Side-chain preferences of a nanobody against the thiosulfate sulfurtransferase PspE

The surface covered by the nanobody ran across helices, strands and connecting loops of PspE, a thiosulfate sulfurtransferase from the Chryseobacterium group, and mixed hydrophobic side chains with polar and charged ones. All structures and binding effects described here were predicted by computation, and none was measured.

The target sequence was: MRVKVNALILISVFALSSCKTQVLPENTVQTDIKQVVNSADVVLVDVRIPEQYAEATAKDAVNIPLAELSNNIDSLKGKKVVVFCNKGIQADQAVEILKKKGVDVYDGTTWKNVKAIQEEK

The starting nanobody was: EVQLVESGGGVVQPGGSLRLSCAASGFALSNYAMYWYRQAAGIERELIASINRLGFTVYADSVKGRFTISRDNSENTMYLQMNSLRAEDTGLYYCVKVGRIPSDPDGWKLEKHWGQGTLVTVSS

Here is the predicted structure of the unmutated complex.
Amino acid sequence: MRVKVNALILISVFALSSCKTQVLPENTVQTDIKQVVNSADVVLVDVRIPEQYAEATAKDAVNIPLAELSNNIDSLKGKKVVVFCNKGIQADQAVEILKKKGVDVYDGTTWKNVKAIQEEK
Amino acid sequence: EVQLVESGGGVVQPGGSLRLSCAASGFALSNYAMYWYRQAAGIERELIASINRLGFTVYADSVKGRFTISRDNSENTMYLQMNSLRAEDTGLYYCVKVGRIPSDPDGWKLEKHWGQGTLVTVSS
């Protein structure tokens, strides 16, 4: 199963370079995953098991397996987080976990998708 | 040659502390995700802690608050500080590198980089 990104809403930004965080949790709109993945302040989180992460993953990704995610969120608070996996199912679950904990999380679907976005120059 | 050597295990009473070391050679430890696993008799290896190249740490629920993973890049060594040890912490502890280096194309396979481990025994 795949996560579909069907409705990207680009919210016009007024104080983007300001002292405010640009997004409140209720205003976090997944307008363009490509912009988020390439942000300087993003944390890329591979939620697969360590063996899969070791084989191949997106550049600079950290590994927080889904089973350990709810107990390892403190380092993610206050950051833009993109989660991803093999097929998107675990990423959907990770998004729900992190949203309930107030993390600014975006669904990256698969590690291949995130890596492909990084390699677009 | 890529090598990881675990040390610092021993026998300790419940409530005690140990610090494990993982000395790396053949690669710069700071460039890779590094993991601690443990294996009790008759049980599959369990991921207990990791630190990525950006310094982000992950802990298994069973050790969070008691164990601290760290590294010293100048000594090319990773550590696991284990406090408030319990009988169920008994086991063989391994450090593992994740990710390839150019001279080791199989470096992404966890089985290839398992060391001898260091034995921790928590008993009264």

Residues were numbered sequentially along each chain, without an antibody numbering scheme. Each design was made from the best one so far, the incumbent, and compared with it.

The first design put valine in place of Phe56, threonine in place of Val58, aspartate in place of Trp108 and isoleucine in place of Lys109. As long as these were included, the binder was predicted to fall far short of the incumbent. In CDR2, Phe56 had rested on target Val43, and Val58 on target Ile64 and Asn72. In CDR3, Trp108 had lain against target Glu55, while Lys109 had no regular partner. The variant could not be placed reliably, and no single mutation could be blamed.

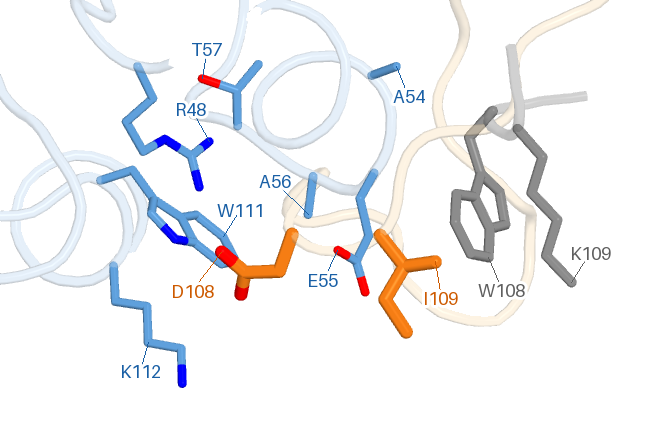
Aspartate 108 and isoleucine 109 laid onto the earlier pose near target Ala54, Glu55 and Trp111, with old side chains gray, new ones orange and target residues blue. Only one of the repeated predictions is pictured each time, with dashes for its possible hydrogen bonds; only those that persist from model to model count as bonds in the text.

With lysine in place of Ser50 and glycine in place of Arg53, the binder was computed to underperform the incumbent by a wide margin. Ser50 had only grazed target Asn63, but Arg53 had formed a salt bridge with target Asp60. No dependable pose emerged; losing that charge pair, loosening the loop and crowding in a lysine were all possible causes.

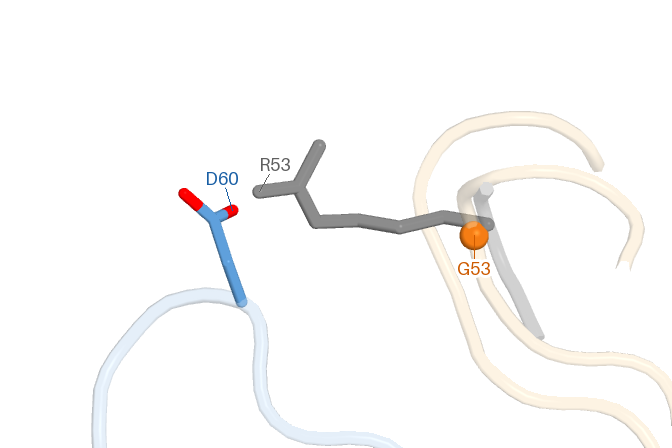
Glycine in place of Arg53, laid onto the earlier pose beside target Asp60.

For the variant with tyrosine in place of Leu54 and glutamate in place of Val98, affinity was estimated to be lower than the incumbent's. Leu54 had made no consistent contact, whereas Val98 had sat against target Tyr53 and Ala54. A carboxylate would plausibly suit that largely nonpolar spot poorly, although the new pose was uncertain and the tyrosine may have contributed.

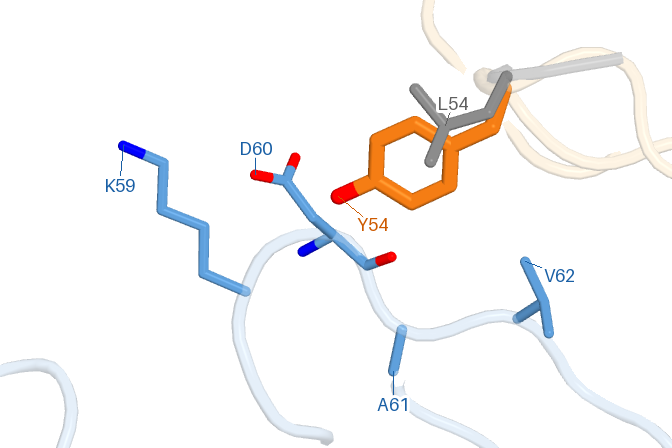
Tyrosine in place of Leu54, laid onto the earlier pose near target Lys59 to Val62.

Due to serine in place of Val98, the modelled interaction was undermined. The variant had no well-defined pose, but the result suggested that a small hydroxyl side chain could not replace valine's hydrophobic contact with target Tyr53 and Ala54.

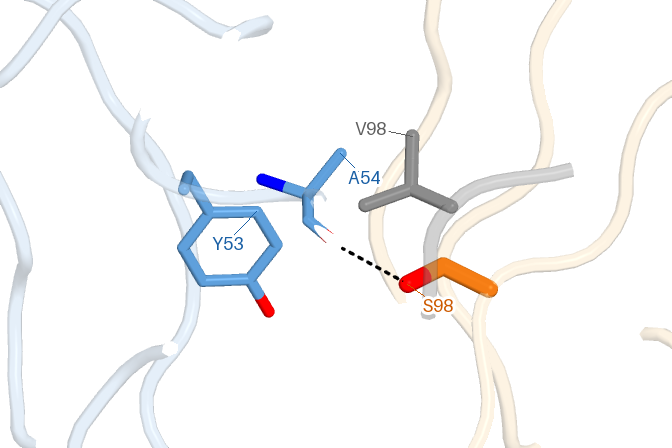
Serine in place of Val98, with target Tyr53 and Ala54.

As for lysine in place of Trp108, predicted binding suffered. The broad indole ring had lain against target Glu55. Lysine might have paired with that acid, but no reliable pose supported this, and the ring's packing surface may have been worth more than an opposite charge.

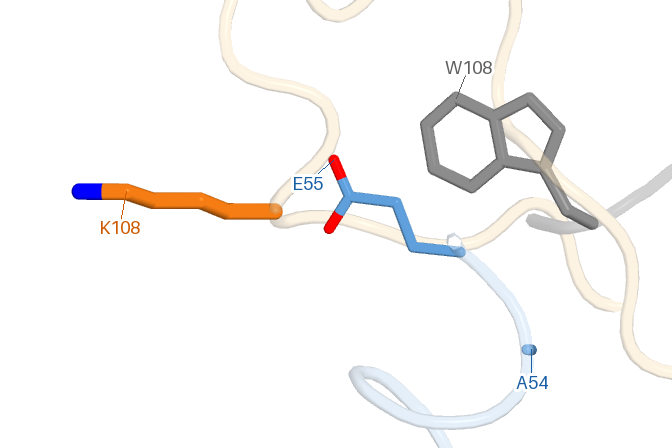
Lysine in place of Trp108, laid onto the earlier pose near target Ala54 and Glu55.

Another design put histidine in place of Arg53, threonine in place of Val58, and asparagine in place of both Phe56 and Trp108. As long as it carried these, the binder was expected to underperform the incumbent. The mutations removed the arginine paired with target Asp60 and put polar groups where the binder had met target Val43, Ile64 and Glu55. Their effects could not be separated, and the new contacts were unresolved.

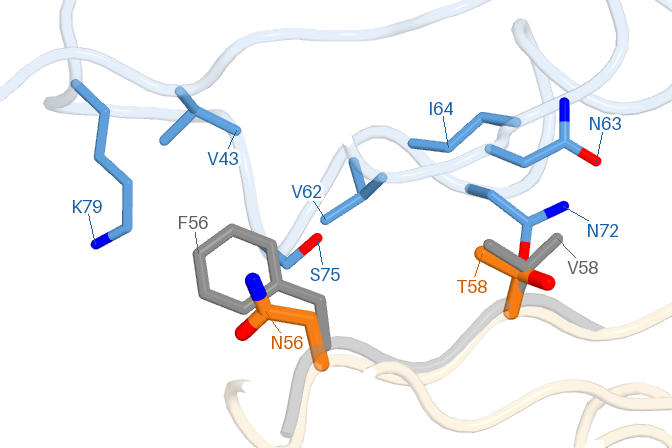
Asparagine 56 and threonine 58 laid onto the earlier pose near target Val43, Val62, Ile64 and Asn72.

With glutamine in place of Asn52 and leucine in place of Val98, the binder was predicted to outperform the incumbent. Gln52 kept the contact with target Val62 and, being one methylene longer, reached target Asn63 and hydrogen-bonded to its backbone. Leu98 kept target Ala54 but exchanged Tyr53 for Pro50 and Glu51. Target Glu55 also gained a hydrogen bond from binder Arg100 to its backbone, and a contact with binder Leu110. Both mutations were carried forward, with neither yet credited alone.

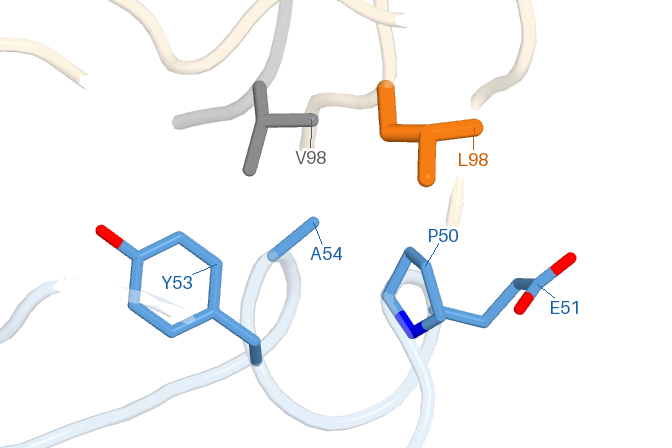
Leucine in place of Val98, with target Pro50, Glu51, Tyr53 and Ala54.

The next design had phenylalanine in place of Ala33, threonine in place of Ser50, leucine in place of Phe56 and glutamate in place of Leu98. Its affinity was estimated to be far below the incumbent's. Ala33 and Ser50 had merely brushed target Tyr53 and Asn63, while Phe56 had covered target Val43, Val62, Ser75 and Leu76. Without a trustworthy pose, loss of that ring and repulsion between Glu98 and target Glu51 remained conjectures.

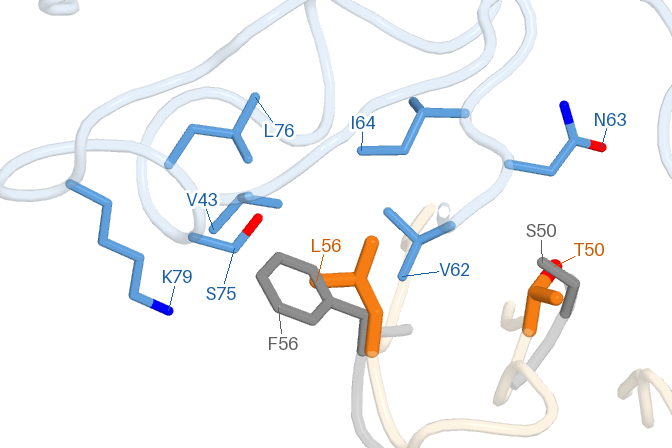
Leucine 56 and threonine 50, with target residues including Val43, Val62, Asn63 and Leu76.

Due to lysine in place of Val58, serine in place of Tyr59, tyrosine in place of Gly99 and arginine in place of Lys112, the computed interaction was severely undermined. Val58 had nestled against target Ile64, Glu68 and Asn72, and Tyr59's backbone had bonded to that asparagine. Gly99 had skimmed target Ala54, and Lys112 had formed a salt bridge with target Glu51. The new arrangement was indeterminate, though charge at 58 or bulk at 99 could have spoiled the fit.

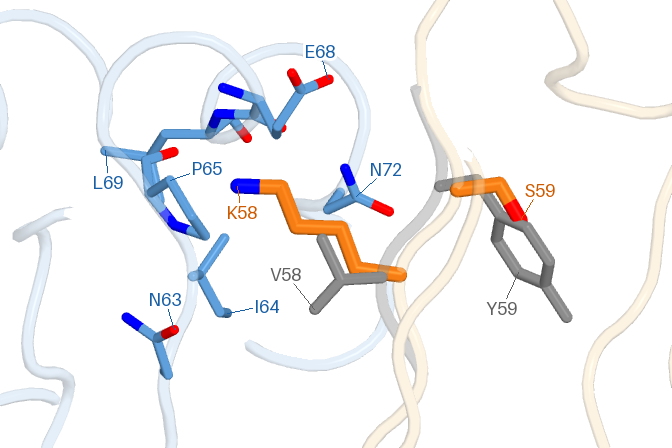
Lysine 58 and serine 59 laid onto the earlier pose near target Ile64, Glu68 and Asn72.

In the case of valine in place of Leu98, predicted binding improved. Valine returned to target Tyr53 and Ala54, apparently a better fit, even though binder Leu110 lost target Glu55 and binder Asp61 approached the like-charged target Glu68. This new incumbent differed from the start only by Gln52, which isolated the glutamine as beneficial.

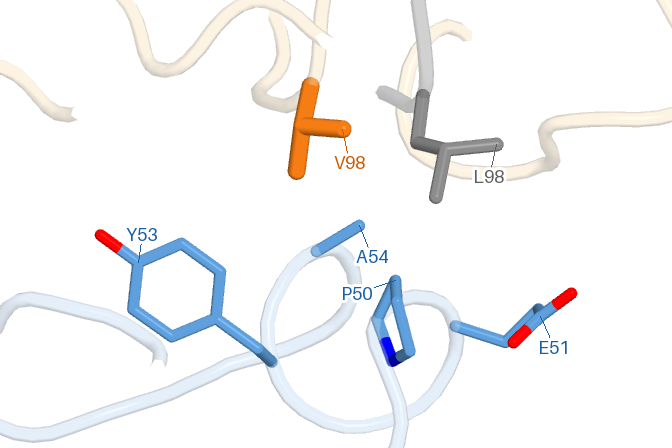
Valine in place of Leu98, with target Pro50, Glu51, Tyr53 and Ala54.

As long as tryptophan stood in place of Leu54, the binder was expected to trail the incumbent badly. Leucine had by now settled on target Val62; tryptophan met target Val43 instead, while binder Phe56 took up Val62. These contacts did not explain so large a loss, although the indole may have been too bulky.

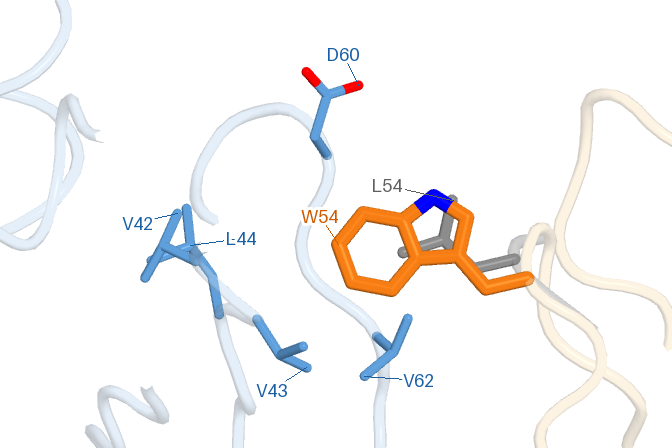
Tryptophan in place of Leu54, with target Val42, Val43 and Val62.

With serine in place of Gly107, the binder was computed to underperform the incumbent. Neither residue held a contact with the target. Elsewhere, binder Phe56 moved from target Val43 to Val62, binder Val58 lost target Glu68, and binder Asp61 left that glutamate and packed against target Asn71. None of this clearly explained the result, which may have reflected reduced loop flexibility.

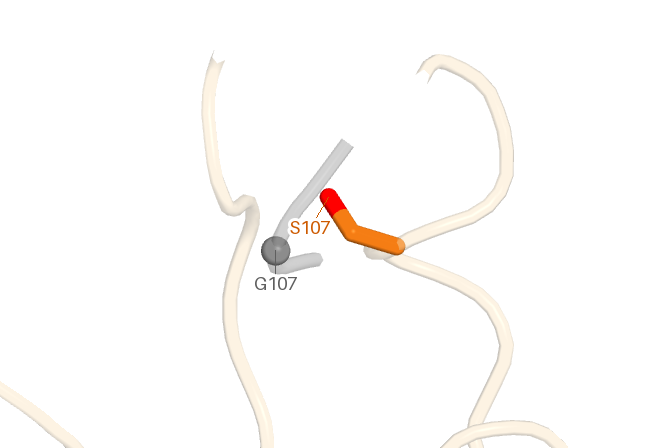
Serine in place of Gly107, with no target residue near enough to draw.

A further design combined tryptophan in place of Tyr35, valine in place of Phe56, serine in place of Gly107 and aspartate in place of Trp108. Its affinity was estimated to be higher than the incumbent's, and the pose shifted. In CDR1, Trp35 kept target Pro50 and added Tyr53, giving up tyrosine's hydrogen bond to Asn63. Val56 met target Val62, Ile64 and Ser75, whereas phenylalanine had covered Val43, Ser75, Leu76 and Lys79. Position 108 left target Ala54 and Glu55 for Ala56, Trp111 and Lys115, forming a salt bridge with that lysine and a backbone hydrogen bond with target Thr57.

The backbones of binder Leu54 and Leu110 also gained hydrogen bonds to target Lys79 and Ala54 respectively, while binder Val98 lost target Tyr53. All four mutations were carried forward. Three had appeared in poorer designs, which suggested that their value depended on context, but did not establish Trp35 as the cause.

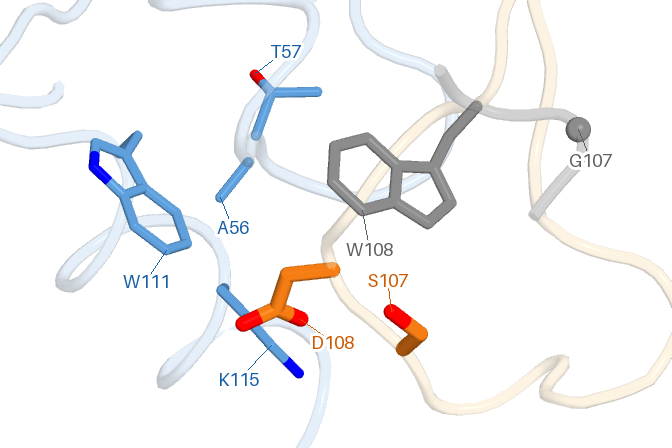
Aspartate 108 and serine 107 near target Ala56, Thr57, Trp111 and Lys115, with the old binder laid onto the new pose.

Due to leucine in place of Asp108, the modelled interaction was reinforced. Leucine stayed against target Ala56, Trp111 and Lys115 without the salt bridge or backbone bond. A methyl group, an indole and lysine's aliphatic stem offer a largely nonpolar surface, where leucine probably avoided the cost of stripping water from a short carboxylate side chain. The mutation was kept.

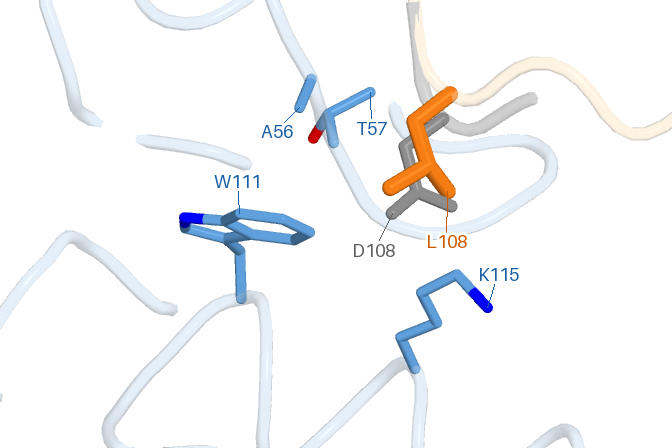
Leucine in place of Asp108, with target Ala56, Thr57, Trp111 and Lys115.

As for leucine in place of binder Thr57 together with glutamate in place of Leu108, predicted binding was essentially unaffected. Position 57 bonded to target Ser75 through its backbone with either side chain. Glu108 kept leucine's packing partners and restored the backbone bond with target Thr57. Its extra methylene may have served better than aspartate's shorter chain, though the two mutations could also have offset each other. The incumbent was retained.

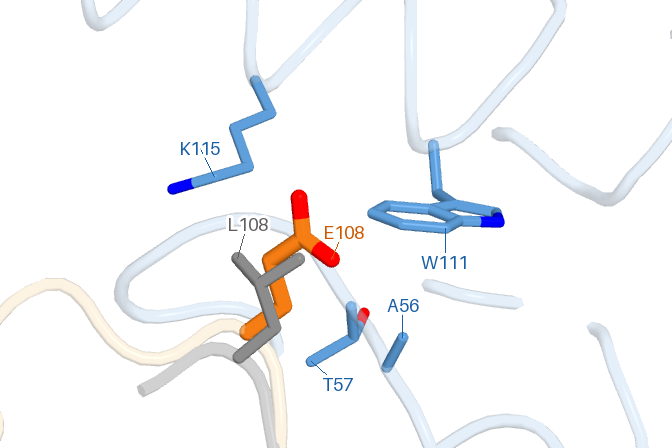
Glutamate in place of Leu108, with target Ala56, Thr57, Trp111 and Lys115.

The best design overall thus carried Trp35, Gln52, Val56, Ser107 and Leu108. It was predicted to bind far better than the start, with a confidently modelled interface. Its sequence was: EVQLVESGGGVVQPGGSLRLSCAASGFALSNYAMWWYRQAAGIERELIASIQRLGVTVYADSVKGRFTISRDNSENTMYLQMNSLRAEDTGLYYCVKVGRIPSDPDSLKLEKHWGQGTLVTVSS

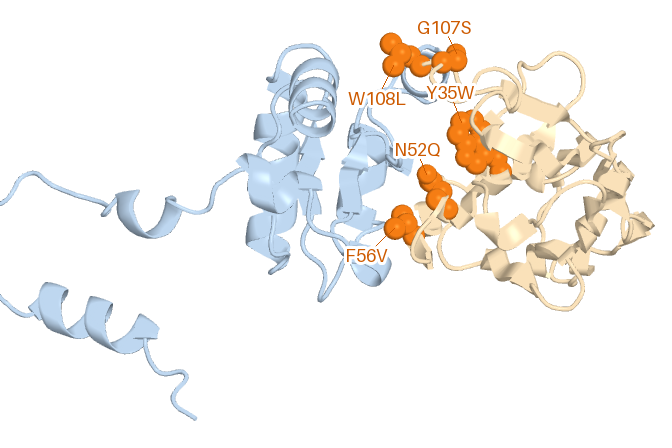
The final complex, with the target pale blue, the binder pale orange and side chains that differ from the start as orange spheres.

Taken together, the predictions favored hydrophobic packing at three places: Trp35, Leu47 and Leu110 over target Pro50, Tyr53 and Ala54; valines at 56 and 58 over target Val62 and Ile64; and leucine at 108 against target Ala56, Trp111 and Lys115. Around these, they favored glutamine at 52 reaching the backbone of target Asn63, and retained Arg53 at target Asp60. Further hydrogen bonds ran from the CDR2 backbone to target Asn72, Ser75 and Lys79, from framework Asp61 and Lys64 to target Asn71, and from binder Arg100 to the backbone of target Thr57 and Ala58. In the backgrounds tested, the predictions preferred valine to serine or leucine at binder position 98, and disfavored tryptophan at 54 and lysine at 108. Aspartate at 108 fell short of leucine despite its salt bridge, so a nearby opposite charge was not reason enough to give up a well-fitted nonpolar side chain.